Fitting a nanobody to a pentatricopeptide repeat protein

A site where helices and loops carry many charged side chains poses an awkward chemical problem. Water already satisfies those groups, and a binder has to make up for whatever water it displaces. That was the task for this nanobody, whose target was a pentatricopeptide repeat-containing protein from a flowering plant.

The target sequence was: MFFYRDMLMMLARNRKVDESRQVWEDLKKEEVLFDQHTFGDLVRVYLDSGLPSEAMDIYDEMRRSPDPPLSLPFRVILKGLIPYPELREKVKDDFLELFPDMIVYDPPEDLFEDRESRSESEVE

The starting nanobody was: EVQVVESGGGLVQPGGSLRLSCAASGFSLSSSGTYVGWYRQAPGNQHERVAIISSKGSTIYPDSVKGRFTISRDNAKNTGYLQMNSLKSEDTAVYYCATRRKSGFRVEASYWGQGTQVTVSS

The predicted pose of the binder on its target:
């Protein structure tokens, strides 16, 4: 038997959108609590699976959670939002409002600094 | 008027136990969408979530207290509890009970108690 978190991740990876939506509605009806780390991981799996609309629905539930926000889940989500710049700016604004002392690097610098030869002009 | 009042704090030796109580008035803890939470704050730190329980009994804990602390509630007494076992000096803090109501997708209200001091010291 799958735990709810593991079931949602499996459904997202297999792009079973309608099934994941149904499981999410069941979770809300049963008042299942997820902590902020679990929300971050769920949002990230949906983003990495090419389901940004569904990922943002889960992000909205994360923001409404009775569990207070943590910085690491936001960083996990922001990394997954690199392909979605408008959504990334929204989440970045929320993050900096909650954690004003934190720094978020913009995608071109973040994208190339860790994996390739350094280049100050690597932009399209 | 909605109120929550904490009790049960005190001085205890490391390895000891305490049970905190959160008495609610002016609303029912068993109402759908109602969450009871315990939070703590040591001097110079921000609030840390210690436990949350839903009206249907779902719970979450941070790793720092998991296996040592247990949140529960007693609907007949309209009271939430935090059982704290195997206490450590780093558990020293003011402990706050808070109730939160969620309507649909929005948290509508949070009501906080005044806090109860827990001191773990040899």
């Amino acid at each position: 038997m799958f735990f709810y978190r593991d079931m949602l991740m499996m459904l997202a990876r297999n792009r079973k959108v309608d099934e994941s939506r149904q499981v999410w509605e069941d979770l809300k009806k049963e008042e299942v609590l997820f902590d902020q780390h679990t929300f971050g991981d769920l949002v990230r799996v949906y983003l990495d699976s090419g389901l940004p609309s569904e990922a943002m629905d889960i992000y909205d539930e994360m923001r409404r959670s009775p569990d207070p926000p943590l910085s690491l889940p936001f960083r996990v989500i922001l990394k997954g939002l690199i392909p979605y710049p408008e959504l990334r700016e929204k989440v970045k604004d929320d993050f900096l409002e909650l954690f004003p002392d934190m720094i978020v690097y913009d995608p071109p610098e973040d994208l190339f600094e860790d994996r390739e030869s350094r280049s100050e002009s690597e932009v399209e | 008027e909605v109120q929550v009042v904490e009790s049960g704090g005190g001085l205890v030796q490391p390895g000891g136990s305490l049970r905190l109580s959160c008495a609610a008035s002016g609303f029912s803890l068993s109402s759908s969408g109602t969450y009871v939470g315990w939070y703590r704050q040591a001097p110079g730190n921000q609030h840390e979530r210690v436990a949350i329980i839903s009206s249907k009994g779902s719970t979450i804990y941070p790793d720092s207290v998991k296996g040592r602390f247990t949140i529960s509630r007693d609907n007949a007494k309209n009271t939430g509890y935090l059982q704290m076992n195997s206490l450590k000096s780093e558990d020293t803090a003011v402990y706050y009970c808070a109730t939160r109501r969620k309507s649909g997708f929005r948290v509508e209200a949070s009501y906080w108690g005044q806090g109860t001091q827990v001191t773990v010291s040899s």

All structures and effects on binding were computed, not measured, with each verdict resting on a predicted interface. Numbering runs sequentially along each chain and follows no antibody scheme. Each mutant was made from, and compared with, the best design so far, initially a nanobody that could not be placed reliably on the target.

Take first S to H at position 32, I to D at 52, T to W at 59 and F to E at 105. Together they were predicted to hurt binding. They touched all three CDRs and traded hydrophobic side chains for acids at 52 and 105, but without a trustworthy pose, no contact could be blamed.

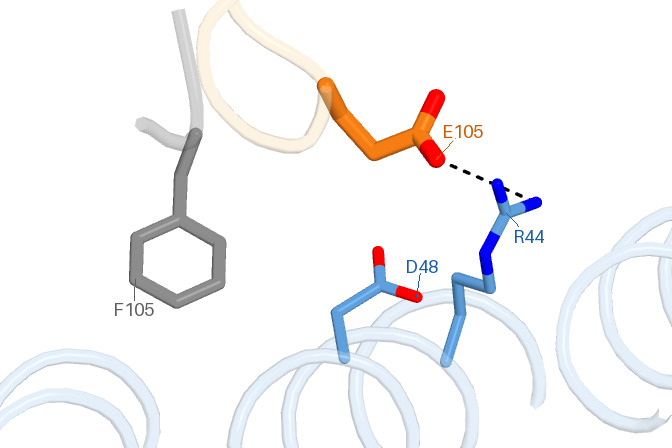
F to E at binder position 105 near target R44 and D48, with the old binder laid onto the new pose, the old side chain gray, the new one orange and target residues blue. Each close-up shows one of several predicted models, with close polar atoms joined by dashes; a bond that most other predictions lack is treated as absent in the text.

With I to L at position 53, S to N at 54, S to W at 58 and K to D at 102, predicted binding strength was lower than at the start. This added bulk to CDR2 and reversed a charge in CDR3, and the placement remained uncertain.

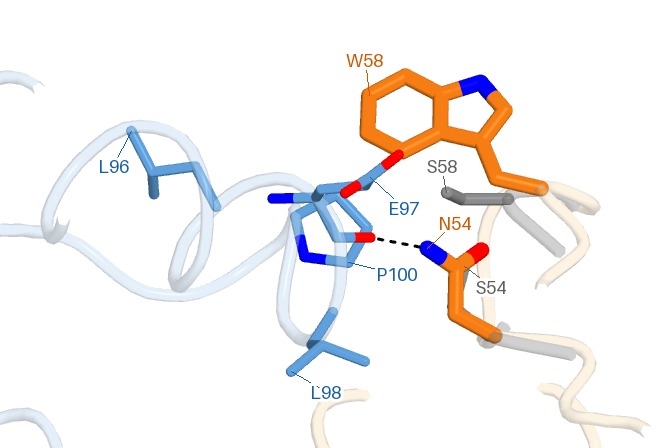
S to W at 58 and S to N at 54, overlaid in the new pose near target L96, E97, L98 and P100.

Introducing F to Y at position 105 brought a decline in modelled binding. A hydroxyl on this CDR3 ring was not enough to settle the nanobody on a site.

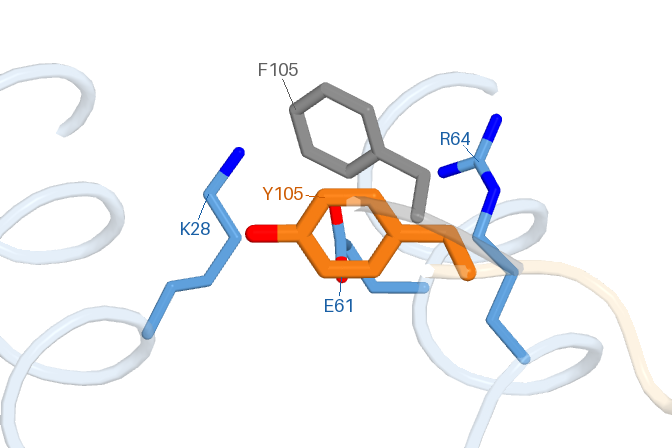
F to Y at 105, with target K28, E61 and R64.

Predicted affinity following K to Y at position 102 decreased. An aromatic ring replaced a flexible cation in CDR3, but no dependable interface emerged to explain the loss.

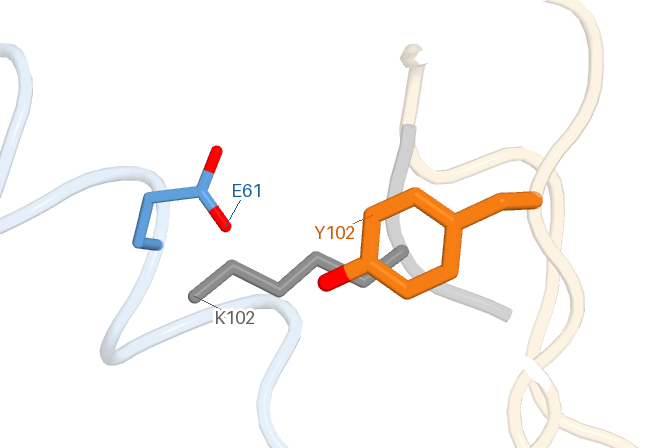
K to Y at 102, overlaid in the new pose near target E61.

Next came S to E at position 32, T to A at 59, I to N at 60 and S to L at 103, which hurt computed binding. The replacements were spread over the three CDRs of a still unplaced binder, and their effects could not be separated.

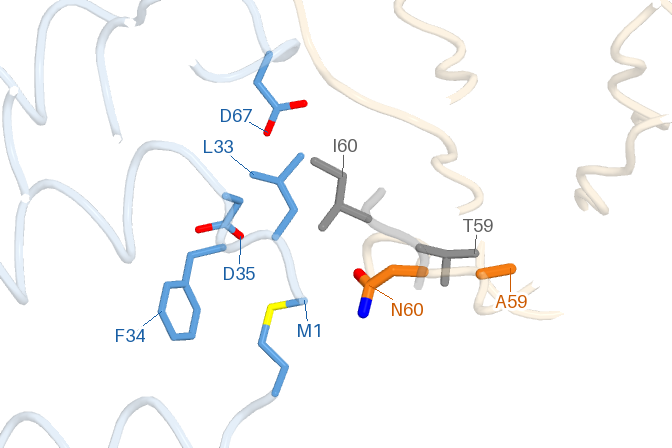
I to N at 60 and T to A at 59, with target M1, L33, F34, D35 and D67.

Binding for the mutant with I to E at position 60 was predicted to be weaker. A carboxylate is costly to bury, though the pose was too doubtful to say whether that mattered at this CDR2 position.

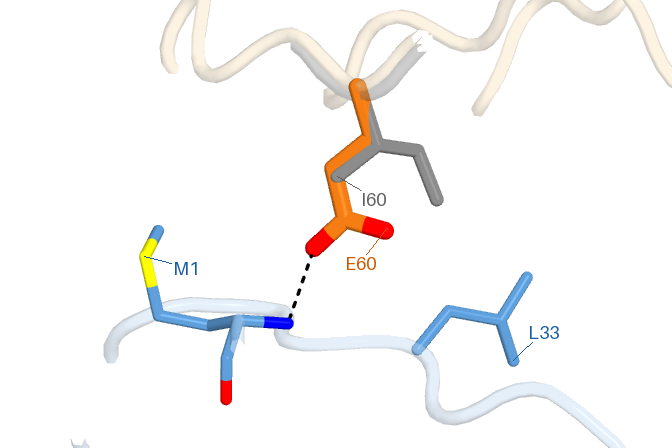
I to E at 60, overlaid in the new pose near target M1 and L33.

Putting in Y to L at position 35 gave a drop in expected binding. CDR1 lost both a ring and a hydroxyl, and there was still no credible complex to inspect.

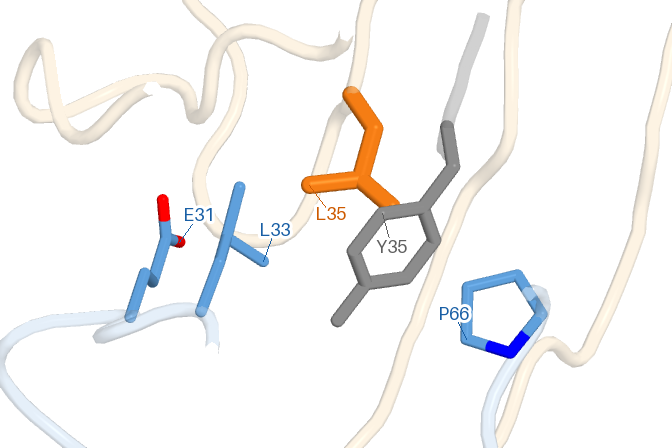
Y to L at 35, with target E31, L33 and P66.

Computed affinity after I to H at position 60 fell. A polar ring here left the binding mode as unresolved as the acid had.

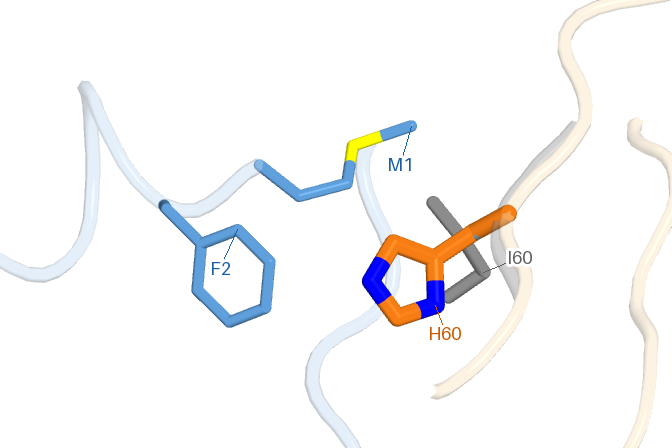
I to H at 60, overlaid in the new pose near target M1 and F2.

Then there was I to Q at position 60 with K to Y at 102, a pair predicted to weaken binding. The amide and the ring produced no convincing placement, and the starting sequence remained the best design so far.

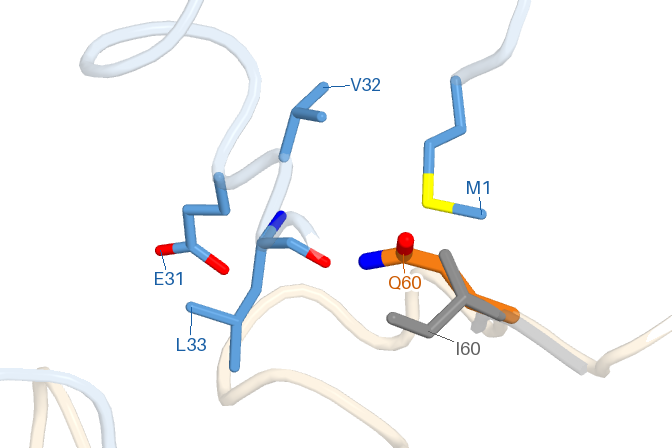
I to Q at 60, overlaid in the new pose near target M1, E31, V32 and L33.

For the mutant with R to F at position 100, K to Y at 102, F to Y at 105 and E to K at 108, predicted binding strength was far higher. With these CDR3 replacements, the nanobody had a well-defined pose. Its F100 and Y102 lay against target P66, and Y102 hydrogen bonded to the backbone of target R64. Binder Y105 rested on target K28 and R64, using its own backbone to hydrogen bond to the latter, while binder K108 made no lasting contact.

Aromatic faces stack well on proline, so the rings plausibly suited this loop better than arginine and lysine had. Still, no single replacement could take the credit: each tyrosine had done worse alone, and the other two were never isolated. All four were carried forward.

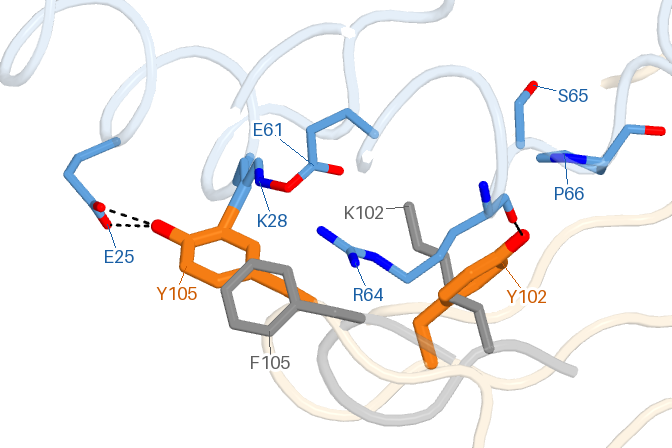
F to Y at 105 and K to Y at 102, with target K28, E61, R64 and P66.

Introducing I to Q at position 60 into that design improved predicted binding. The isoleucine had sat against target L33, F34, D35 and D67, whereas the glutamine hydrogen bonded to the backbone of target L33. The pose shifted too. Binder S32 and G33 lost their hydrogen bonds to target E31, while binder Y35 came to lean on that glutamate and bond to its backbone. Framework Y39 switched its hydrogen bond from the backbone of target P66 to target D67.

An amide probably suited the exposed backbone, but context seemed to matter, since the earlier mutant carrying this glutamine had fared worse. This time the replacement was kept.

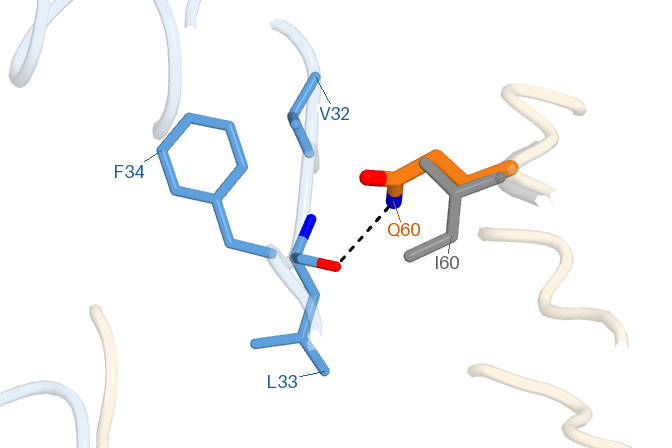
I to Q at 60, overlaid in the new pose near target V32, L33 and F34.

Modelled affinity following G to R at position 33, S to R at 54, S to G at 55 and Y to F at 102 decreased sharply, and the defined pose was lost. Binder G33 had grazed target E31, S54 had nestled against it and S55 had hydrogen bonded to it, while Y102 had covered target P66. Arginines might look attractive beside a glutamate, but they may have crowded a close fit just as the serine hydroxyl at 55 disappeared. The blame could not be divided among the four.

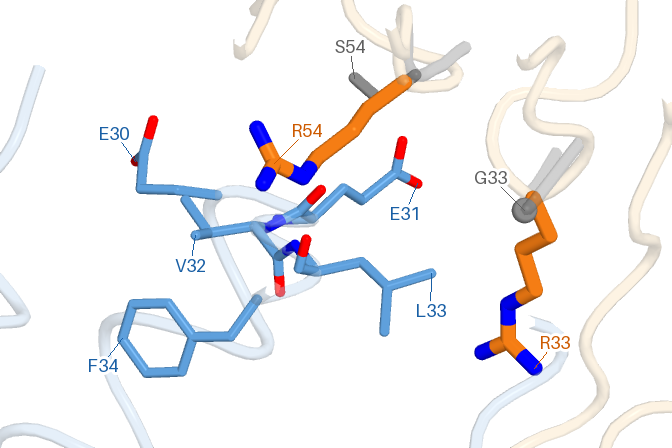
S to R at 54 and G to R at 33, laid onto the earlier pose near target E30, E31, V32, L33 and F34.

Consider F to Y at position 100, which left predicted binding about the same. Either ring lay against target P66, suggesting that the aromatic face mattered and the hydroxyl added little. The phenylalanine stayed.

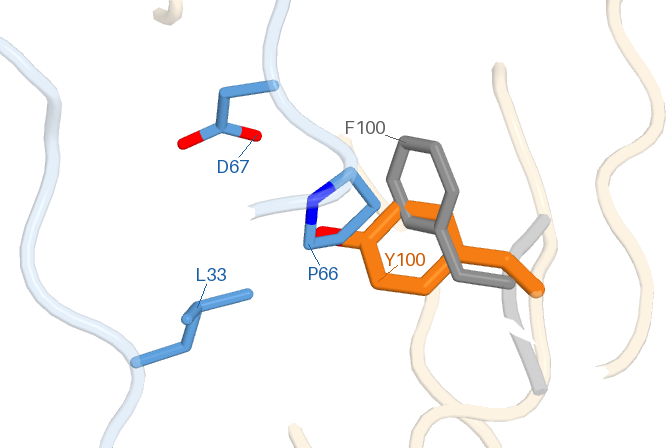
F to Y at 100, with target L33, P66 and D67.

With Y to E at position 102, computed binding strength was far lower than for the best design so far. The tyrosine had rested on target P66, and the mutant could no longer be placed with confidence. Glutamate presumably offered the proline too little surface, and its charge may have been unwelcome near the target's acids.

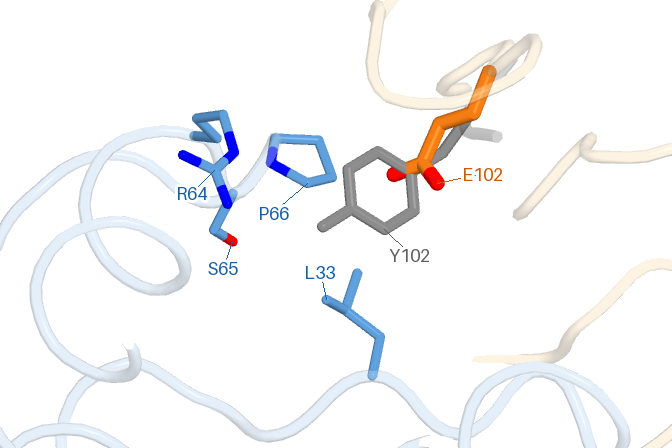
Y to E at 102, laid onto the earlier pose near target L33, R64, S65 and P66.

Introducing S to E at position 32 with S to L at 103 gave an improvement in expected binding, and both were retained. Binder S32 had only brushed target E31, and neither S103 nor the new residues touched the target consistently, so the contacts did not explain the gain. Both replacements had appeared in a losing mutant before there was a settled pose.

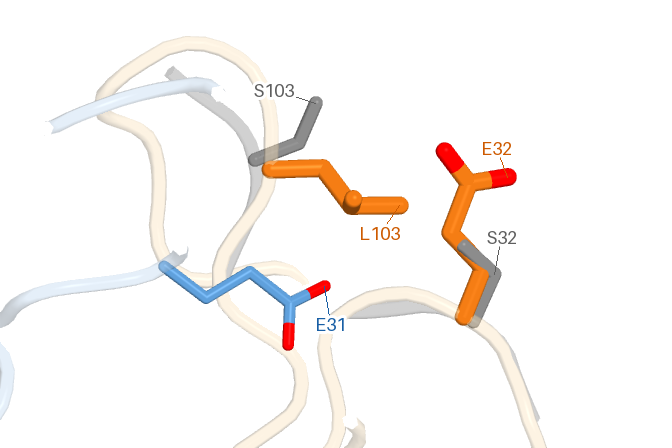
S to E at 32 and S to L at 103, with target E31.

Predicted affinity after S to N at position 55 fell steeply. This CDR2 serine had hydrogen bonded to target E31 through both backbone and side chain, whereas the asparagine held no persistent contact. Although also polar, the longer amide probably could not reproduce the serine's compact grip on the glutamate. The serine was kept.

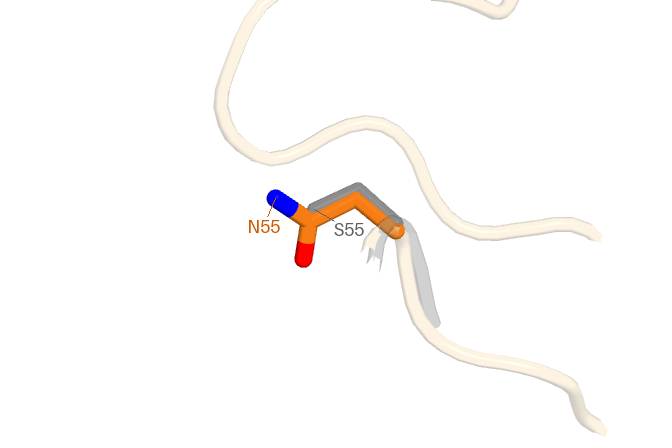
S to N at 55, overlaid in the new pose, with no target residue close enough to draw.

As for Y to F at position 105, it made no clear difference to modelled binding. The tyrosine had both leaned on target K28 and hydrogen bonded to it, while the phenylalanine lay against target K28 and E61. The hydroxyl therefore seemed dispensable once the pose was established, but with nothing gained, the tyrosine remained.

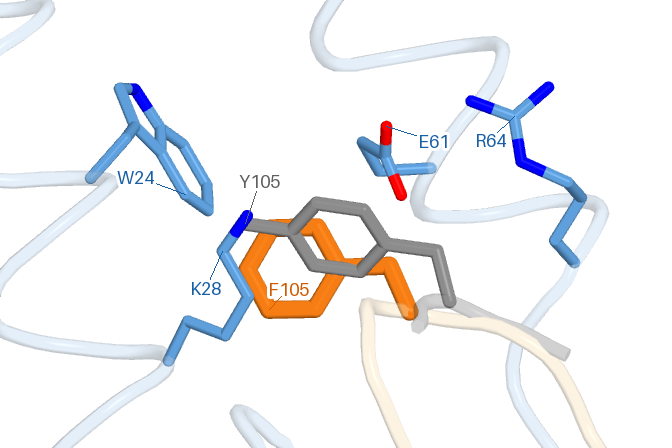
Y to F at 105, with target W24, K28, E61 and R64.

The best design overall carried E32, Q60, F100, Y102, L103, Y105 and K108. It had a confidently modelled interface and was predicted to bind far better than the start.

Its sequence was: EVQVVESGGGLVQPGGSLRLSCAASGFSLSSEGTYVGWYRQAPGNQHERVAIISSKGSTQYPDSVKGRFTISRDNAKNTGYLQMNSLKSEDTAVYYCATFRYLGYRVKASYWGQGTQVTVSS

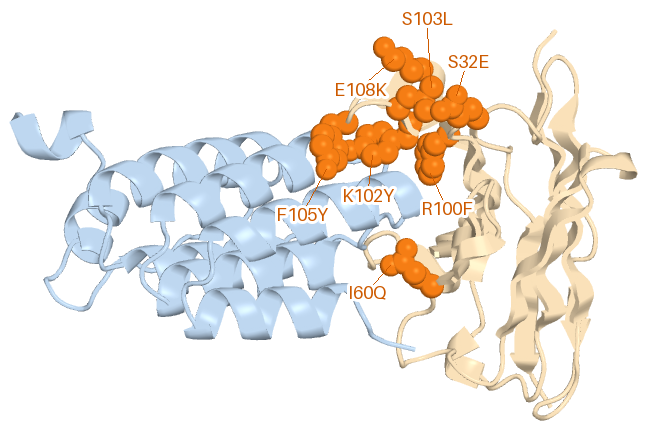
The whole final complex, with the target pale blue, the binder pale orange and side chains that differ from the start as orange spheres.

What the predictions favored was aromatic packing around the target's prolines, together with well-placed hydrogen bonds to its loops. Binder F100, Y102 and V107 gathered around target P66, and framework Y39 and W112 met target P68. Either phenylalanine or tyrosine served at binder position 100, and likewise at 105 against target K28. Target E31 was held by binder Y35, S54, S55 and K56, with a small hydroxyl side chain preferred at 55, while a neutral amide at binder position 60 reached the backbone of target L33. Other framework contacts were never tested, including a salt bridge from R49 to target D67 and hydrogen bonding from Q46 to target S71.

The predictions argued against an acid at binder position 102, an asparagine at 55 and, less certainly, bulky residues crowding target E31. They also favored judging a replacement in context, since several that lost in the unplaced starting nanobody belonged to the best design.